Interviewer: The target is a STAS domain-containing protein from Pseudomonas: MFSITEGTQDTPTLMHVKGDLTIYEVRQAHELLMPLISTQAQAWQLDLSGVDEIDSAGVQLLLALQRELSLSGASATVSAASPSVMEMTGLLALDVLQPVAQAED

The starting binder is a nanobody: DVQLVESGGGLVQPGGSLRLSCAASGFTFSIYIMGWFRQAPGKEREFIGAINPGGDVTFYAVSVKGRFTISRDNSKNTLYLQMNSLRPEDTAVYYCAATTTNTFPPEEKYNYWGQGTLVTVSS

Where do they meet?

Designer: All structures and outcomes here are model predictions, not experimental results. Numbering runs sequentially along each chain, without an antibody scheme. The binder's CDR2 and the framework just after it lie alongside the target's N-terminal strand, forming backbone hydrogen bonds with target Phe2, Ile4 and Glu6. Side chains from CDR2 and CDR3 reach a neighboring helical surface that includes target Gln28, Ala29, Leu32, Pro35 and Leu36.

Interviewer: What does editing binder Thr103 to Leu do?

Designer: Thr103, in CDR3, rests against target Pro35. The variant ranks lower, so the starting design remains the parent, the design each edit builds on. The variant has no reliable modelled pose, leaving the cause unclear.

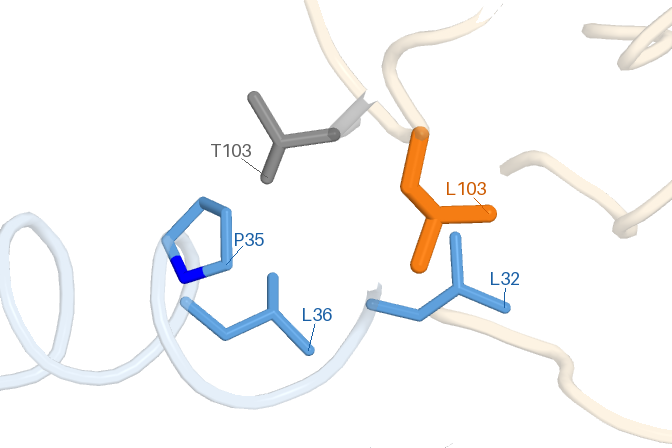
Thr103 to Leu near target Leu32, Pro35 and Leu36, with the old side chain gray, the new one orange and target residues blue. These views use one predicted model apiece and draw its polar contacts as dashes; the discussion ignores those that don't recur across predictions.

Interviewer: And binder Thr58 to Pro?

Designer: Thr58, in CDR2, pairs its backbone with target Phe2 and Ile4, and its side chain also hydrogen-bonds to the Phe2 backbone. This variant is a far poorer predicted binder and is dropped. It cannot be placed with confidence. Proline lacks a backbone NH and fits strands badly, so it probably disrupts the pairing.

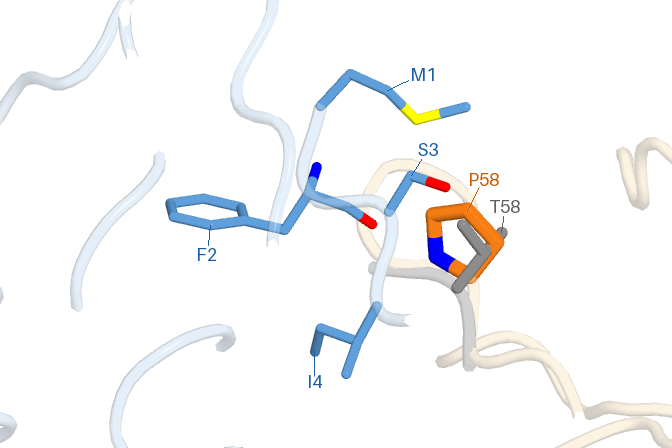
Thr58 to Pro, overlaid on the parent's pose beside target Met1 through Ile4.

Interviewer: What about binder Asp56 to Tyr?

Designer: Asp56, also in CDR2, makes only a backbone hydrogen bond with target Phe2. The variant ranks higher and becomes the parent. Tyrosine keeps that bond and adds packing against target Glu25 and Gln28. The packing may help, or the gain may come from removing aspartate, a poor strand former.

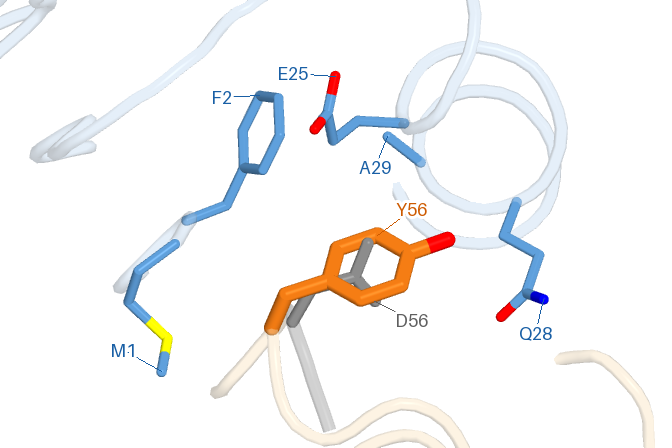
Asp56 to Tyr, with target Phe2, Glu25 and Gln28.

Interviewer: How does binder Val57 to Tyr fare?

Designer: Val57 sits where the target's strand meets its helix, by Phe2 and Leu32. The variant ranks far lower, and valine stays. No dependable pose emerges, but a plausible reading is that the ring is too large for this space.

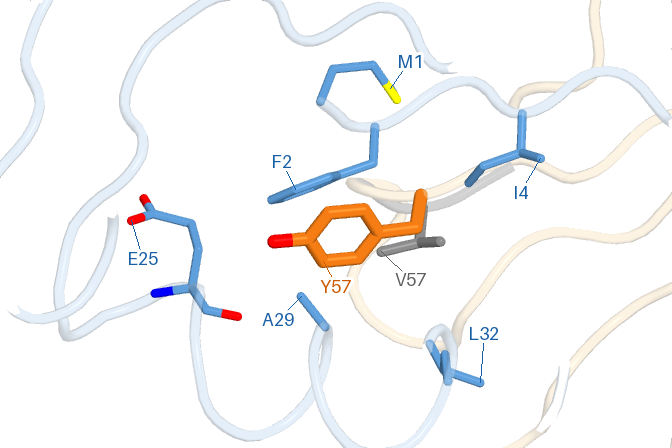
Val57 to Tyr, overlaid on the parent's pose near target Phe2, Ala29 and Leu32.

Interviewer: What happens with binder Gly55 to Leu?

Designer: Gly55, in CDR2, only grazes target Met1. The result is a poorer predicted binder, so glycine is kept. Leucine reaches target Phe2, Glu25, Gln28 and Ala29, while binder Tyr56 trades target Glu25 for Met1. The added contacts may come at the cost of displacing that neighbor or straining a turn suited to glycine.

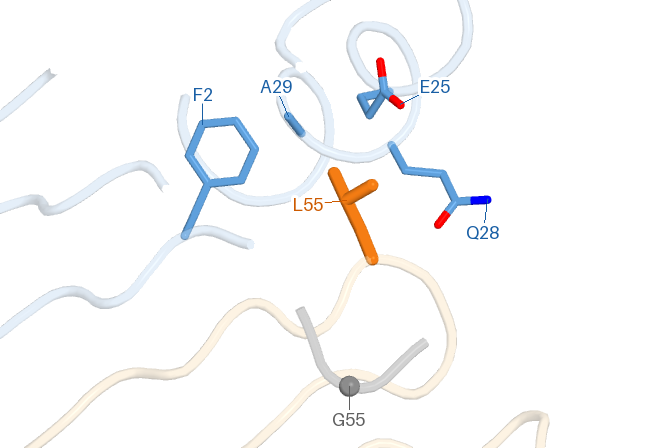
Gly55 to Leu, with the parent overlaid on the new pose near target Phe2, Glu25, Gln28 and Ala29.

Interviewer: And binder Tyr56 to Glu?

Designer: Tyr56 bonds to the backbone of target Phe2 and leans on Glu25 and Gln28. The variant ranks about the same, and the parent stands. Glutamate keeps the backbone bond but loses the packing, which suggests that tyrosine's earlier gain owes more to replacing aspartate than to its ring.

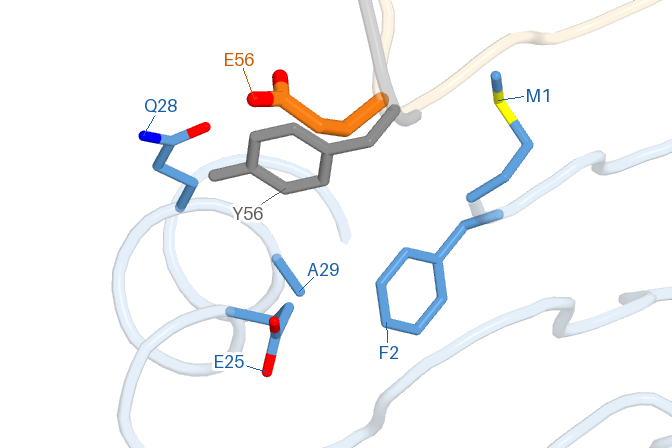
Tyr56 to Glu, with target Phe2, Glu25 and Gln28.

Interviewer: What of binder Thr58 to Tyr?

Designer: Thr58 pairs with the backbone of target Phe2 and Ile4. With tyrosine the design ranks far lower and is set aside. Its placement is uncertain. Threonine branches at its beta carbon, which favors an extended strand, and losing that branch may matter.

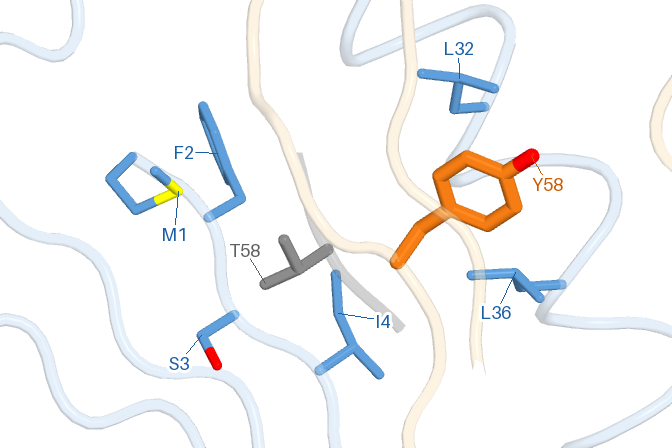
Thr58 to Tyr, overlaid on the parent's pose near target Met1 through Ile4.

Interviewer: And binder Thr58 to Asn?

Designer: It replaces the same threonine opposite target Phe2 and Ile4. This too is a far poorer predicted binder, with no trustworthy pose, and the parent is unchanged. Asparagine is polar and similar in size, so those properties seem insufficient without threonine's preference for strands.

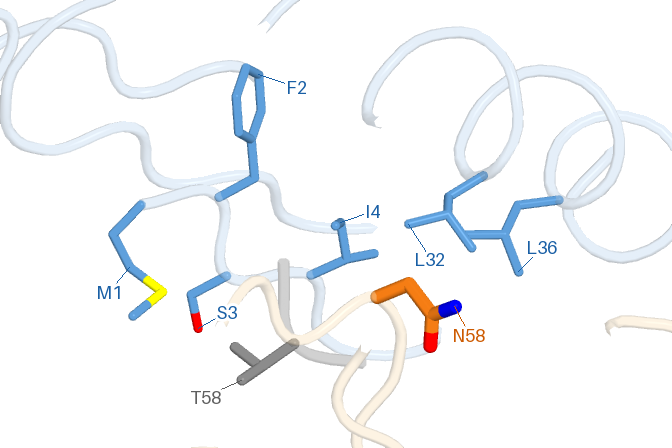
Thr58 to Asn, overlaid on the parent's pose near target Met1 through Ile4.

Interviewer: What does binder Asn52 to Asp do?

Designer: Asn52, in CDR2, hydrogen-bonds to target Gln28 and touches Leu32. The variant is a better predicted binder and is carried forward. Aspartate keeps both contacts, and relative to the parent, binder Phe59 picks up target Gln40 and binder Phe104 picks up target Leu36. The carboxylate may accept the hydrogen bond better, or the interface may settle differently.

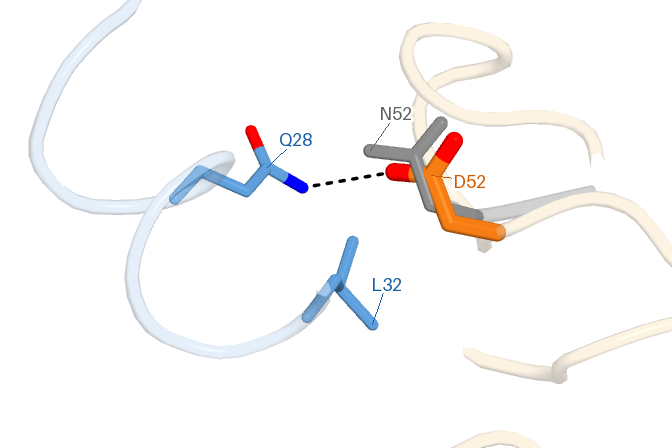
Asn52 to Asp, with target Gln28 and Leu32.

Interviewer: How about binder Pro105 to Arg?

Designer: Pro105, in CDR3, has no consistent contact with the target. The ranking is essentially unchanged, so proline stays. Arginine forms a salt bridge with target Glu6, but binder Thr103 loses target Pro35. The two may offset each other, or the salt bridge may simply be worth little.

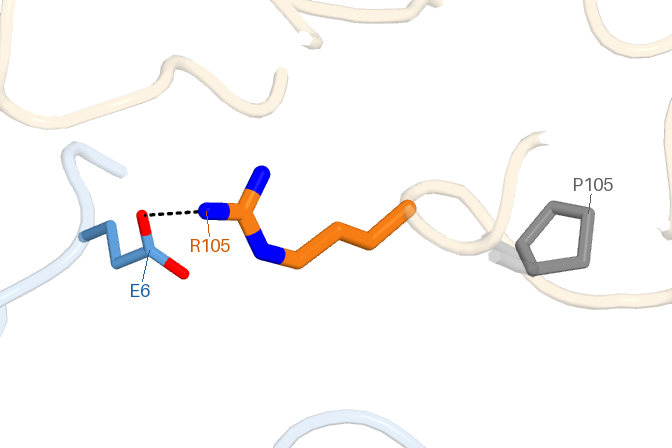
Pro105 to Arg, with the parent overlaid on the new pose near target Glu6.

Interviewer: What about binder Val57 to Asn together with Phe59 to His?

Designer: Val57 touches target Phe2 and Leu32, while Phe59, further along CDR2, lies against target Ile4, Glu6, Leu36 and Gln40. The pair ranks far lower and is discarded. There is no reliable pose. Polar side chains probably suit this largely hydrophobic surface badly, though neither edit can be blamed individually.

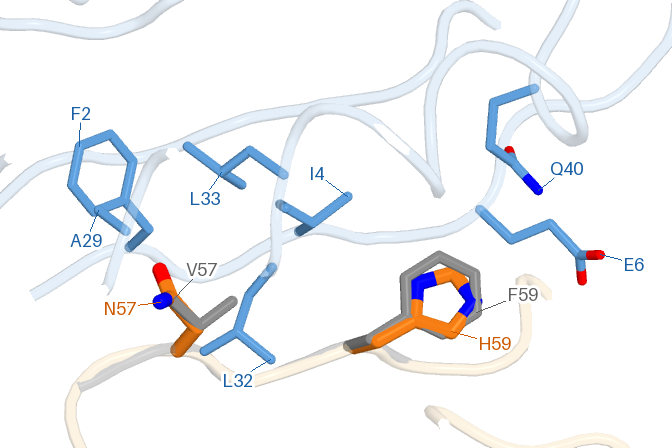
Val57 to Asn and Phe59 to His, overlaid on the parent's pose near target Phe2, Ile4, Glu6, Leu32 and Gln40.

Interviewer: And binder Tyr56 to Ile?

Designer: In this parent, Tyr56 has its backbone bond to target Phe2 and touches Glu25. Isoleucine ranks higher, giving a new parent. It keeps the bond and packs against target Phe2 and Gln28. A beta-branched hydrophobic residue plausibly supports the strand while covering the Phe2 ring.

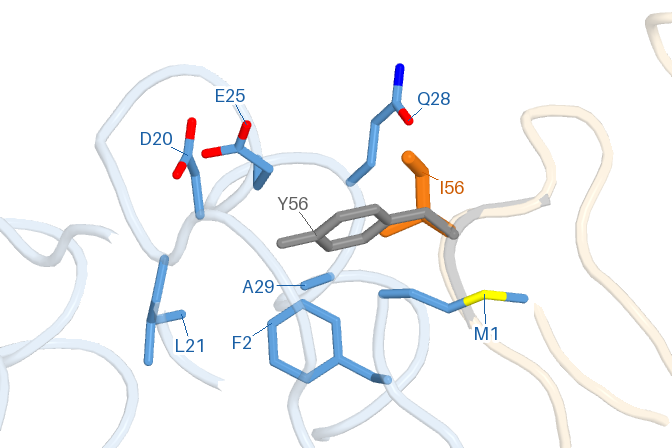
Tyr56 to Ile, with target Phe2, Glu25 and Gln28.

Interviewer: What comes of binder Thr100 to Ser?

Designer: Thr100, in CDR3, makes no lasting target contact. The variant ranks about level with the parent and is not adopted. Serine makes none either, so the lost methyl group seems unimportant to the interface.

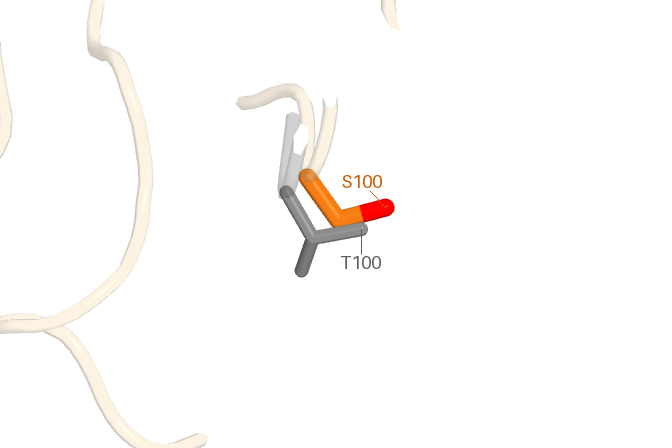
Thr100 to Ser, with no target residue close enough to draw.

Interviewer: And binder Pro53 to Ala with Thr58 to Ile?

Designer: Pro53, in CDR2, has no stable target contact, and Thr58 pairs with target Phe2 and Ile4. Together the edits give a better predicted binder, and both enter the parent. Ala53 still has no stable contact. Ile58 preserves the pairing and adds packing against target Met1, while binder Val62 gains packing against target Glu6. Isoleucine shares threonine's beta branch, which fits the strand explanation, but Ala53 could also contribute by relaxing the loop.

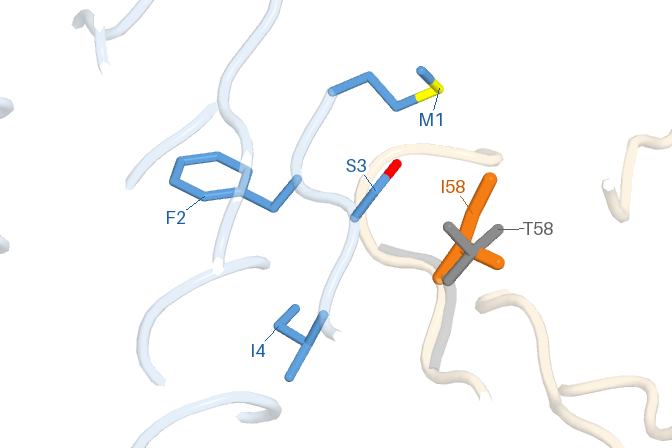
Thr58 to Ile, with target Met1 through Ile4.

Interviewer: How do binder Phe59 to Tyr and Thr103 to Ile fare together?

Designer: Phe59 contacts target Ile4, Glu6, Leu36 and Gln40, while Thr103 now only brushes target Glu31, Leu32 and Pro35. The variant ranks lower, and neither edit is kept. Tyr59 still packs against Ile4, Glu6 and Leu36 and hydrogen-bonds to Glu6 and Gln40, and Ile103 rests on Pro35. The new bonds may not repay stripping water from the hydroxyl. Alternatively, position 103 may disfavor larger hydrophobic residues, as the leucine variant hints.

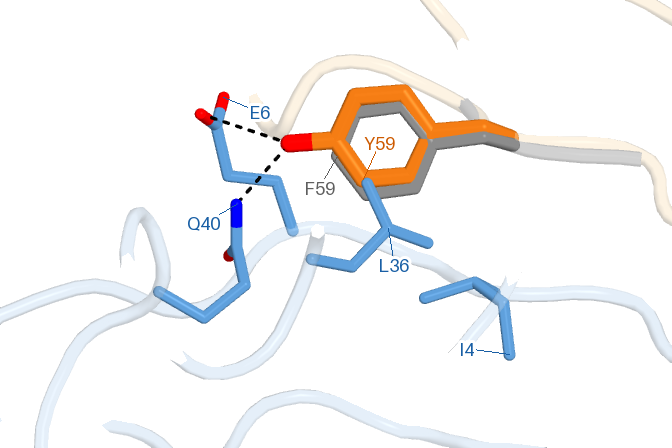
Phe59 to Tyr, with target Ile4, Glu6, Leu36 and Gln40.

Interviewer: What about binder Val57 to Leu with Ile58 to Phe?

Designer: Val57 nestles among target Phe2, Ala29 and Leu32, and Ile58 touches target Met1 while pairing with Phe2 and Ile4. This is a poorer predicted binder, so the parent holds. Phe58 keeps isoleucine's contacts, and Leu57 exchanges Ala29 for target Ile4 and Leu33. Binder Ile56 shifts its packing from target Phe2 to Leu32, and binder Val62 and Phe104 lose their packing against target Glu6 and Leu32, respectively. Extra bulk or lost beta branching may be responsible, but the two edits cannot be separated.

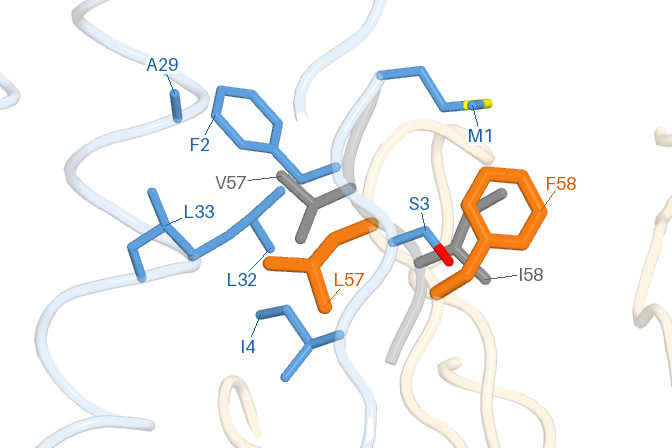
Val57 to Leu and Ile58 to Phe, with target Met1, Phe2, Ile4, Ala29, Leu32 and Leu33.

Interviewer: Which design comes out best overall?

Designer: The one carrying Asn52 to Asp, Pro53 to Ala, Asp56 to Ile and Thr58 to Ile. It ranks far higher than the start, and its interface is predicted with confidence.

Its sequence is: DVQLVESGGGLVQPGGSLRLSCAASGFTFSIYIMGWFRQAPGKEREFIGAIDAGGIVIFYAVSVKGRFTISRDNSKNTLYLQMNSLRPEDTAVYYCAATTTNTFPPEEKYNYWGQGTLVTVSS

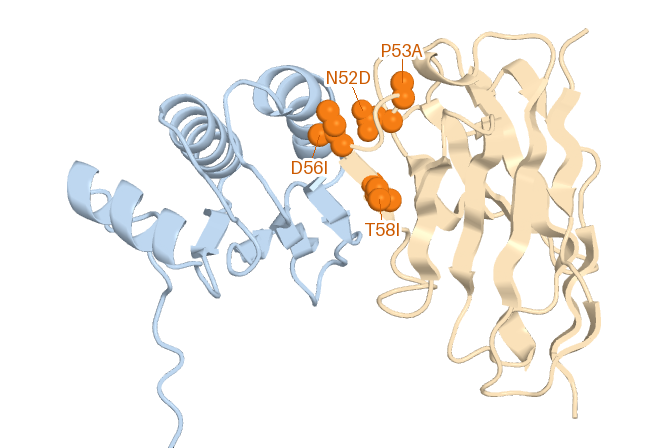
The whole final complex, with the target pale blue, the binder pale orange and side chains that differ from the start as orange spheres.

Interviewer: So what does this target want from a binder?

Designer: The predictions favor a strand that pairs with target Phe2, Ile4 and Glu6 through the backbone of binder positions 56, 58 and 60, with framework Val62 and Lys65 extending the contact. Beta-branched side chains appear to suit it: Ile56 against target Phe2 and Gln28, Val57 among Phe2, Ala29 and Leu32, and Ile58 beside Met1. Binder Phe59 and Phe104 cover the hydrophobic surface around target Ile4, Leu32 and Leu36. Aspartate is preferred to asparagine at binder position 52, although in the best design it touches target Leu32 without the Gln28 hydrogen bond.

On the binder, the predictions disfavor Pro, Tyr or Asn at 58, Tyr at 57, and Leu at 55 or 103. Paired edits also caution against more polar residues at 57 and 59, or more bulk at 57 and 58. Extra contacts alone do not reliably make a better predicted binder.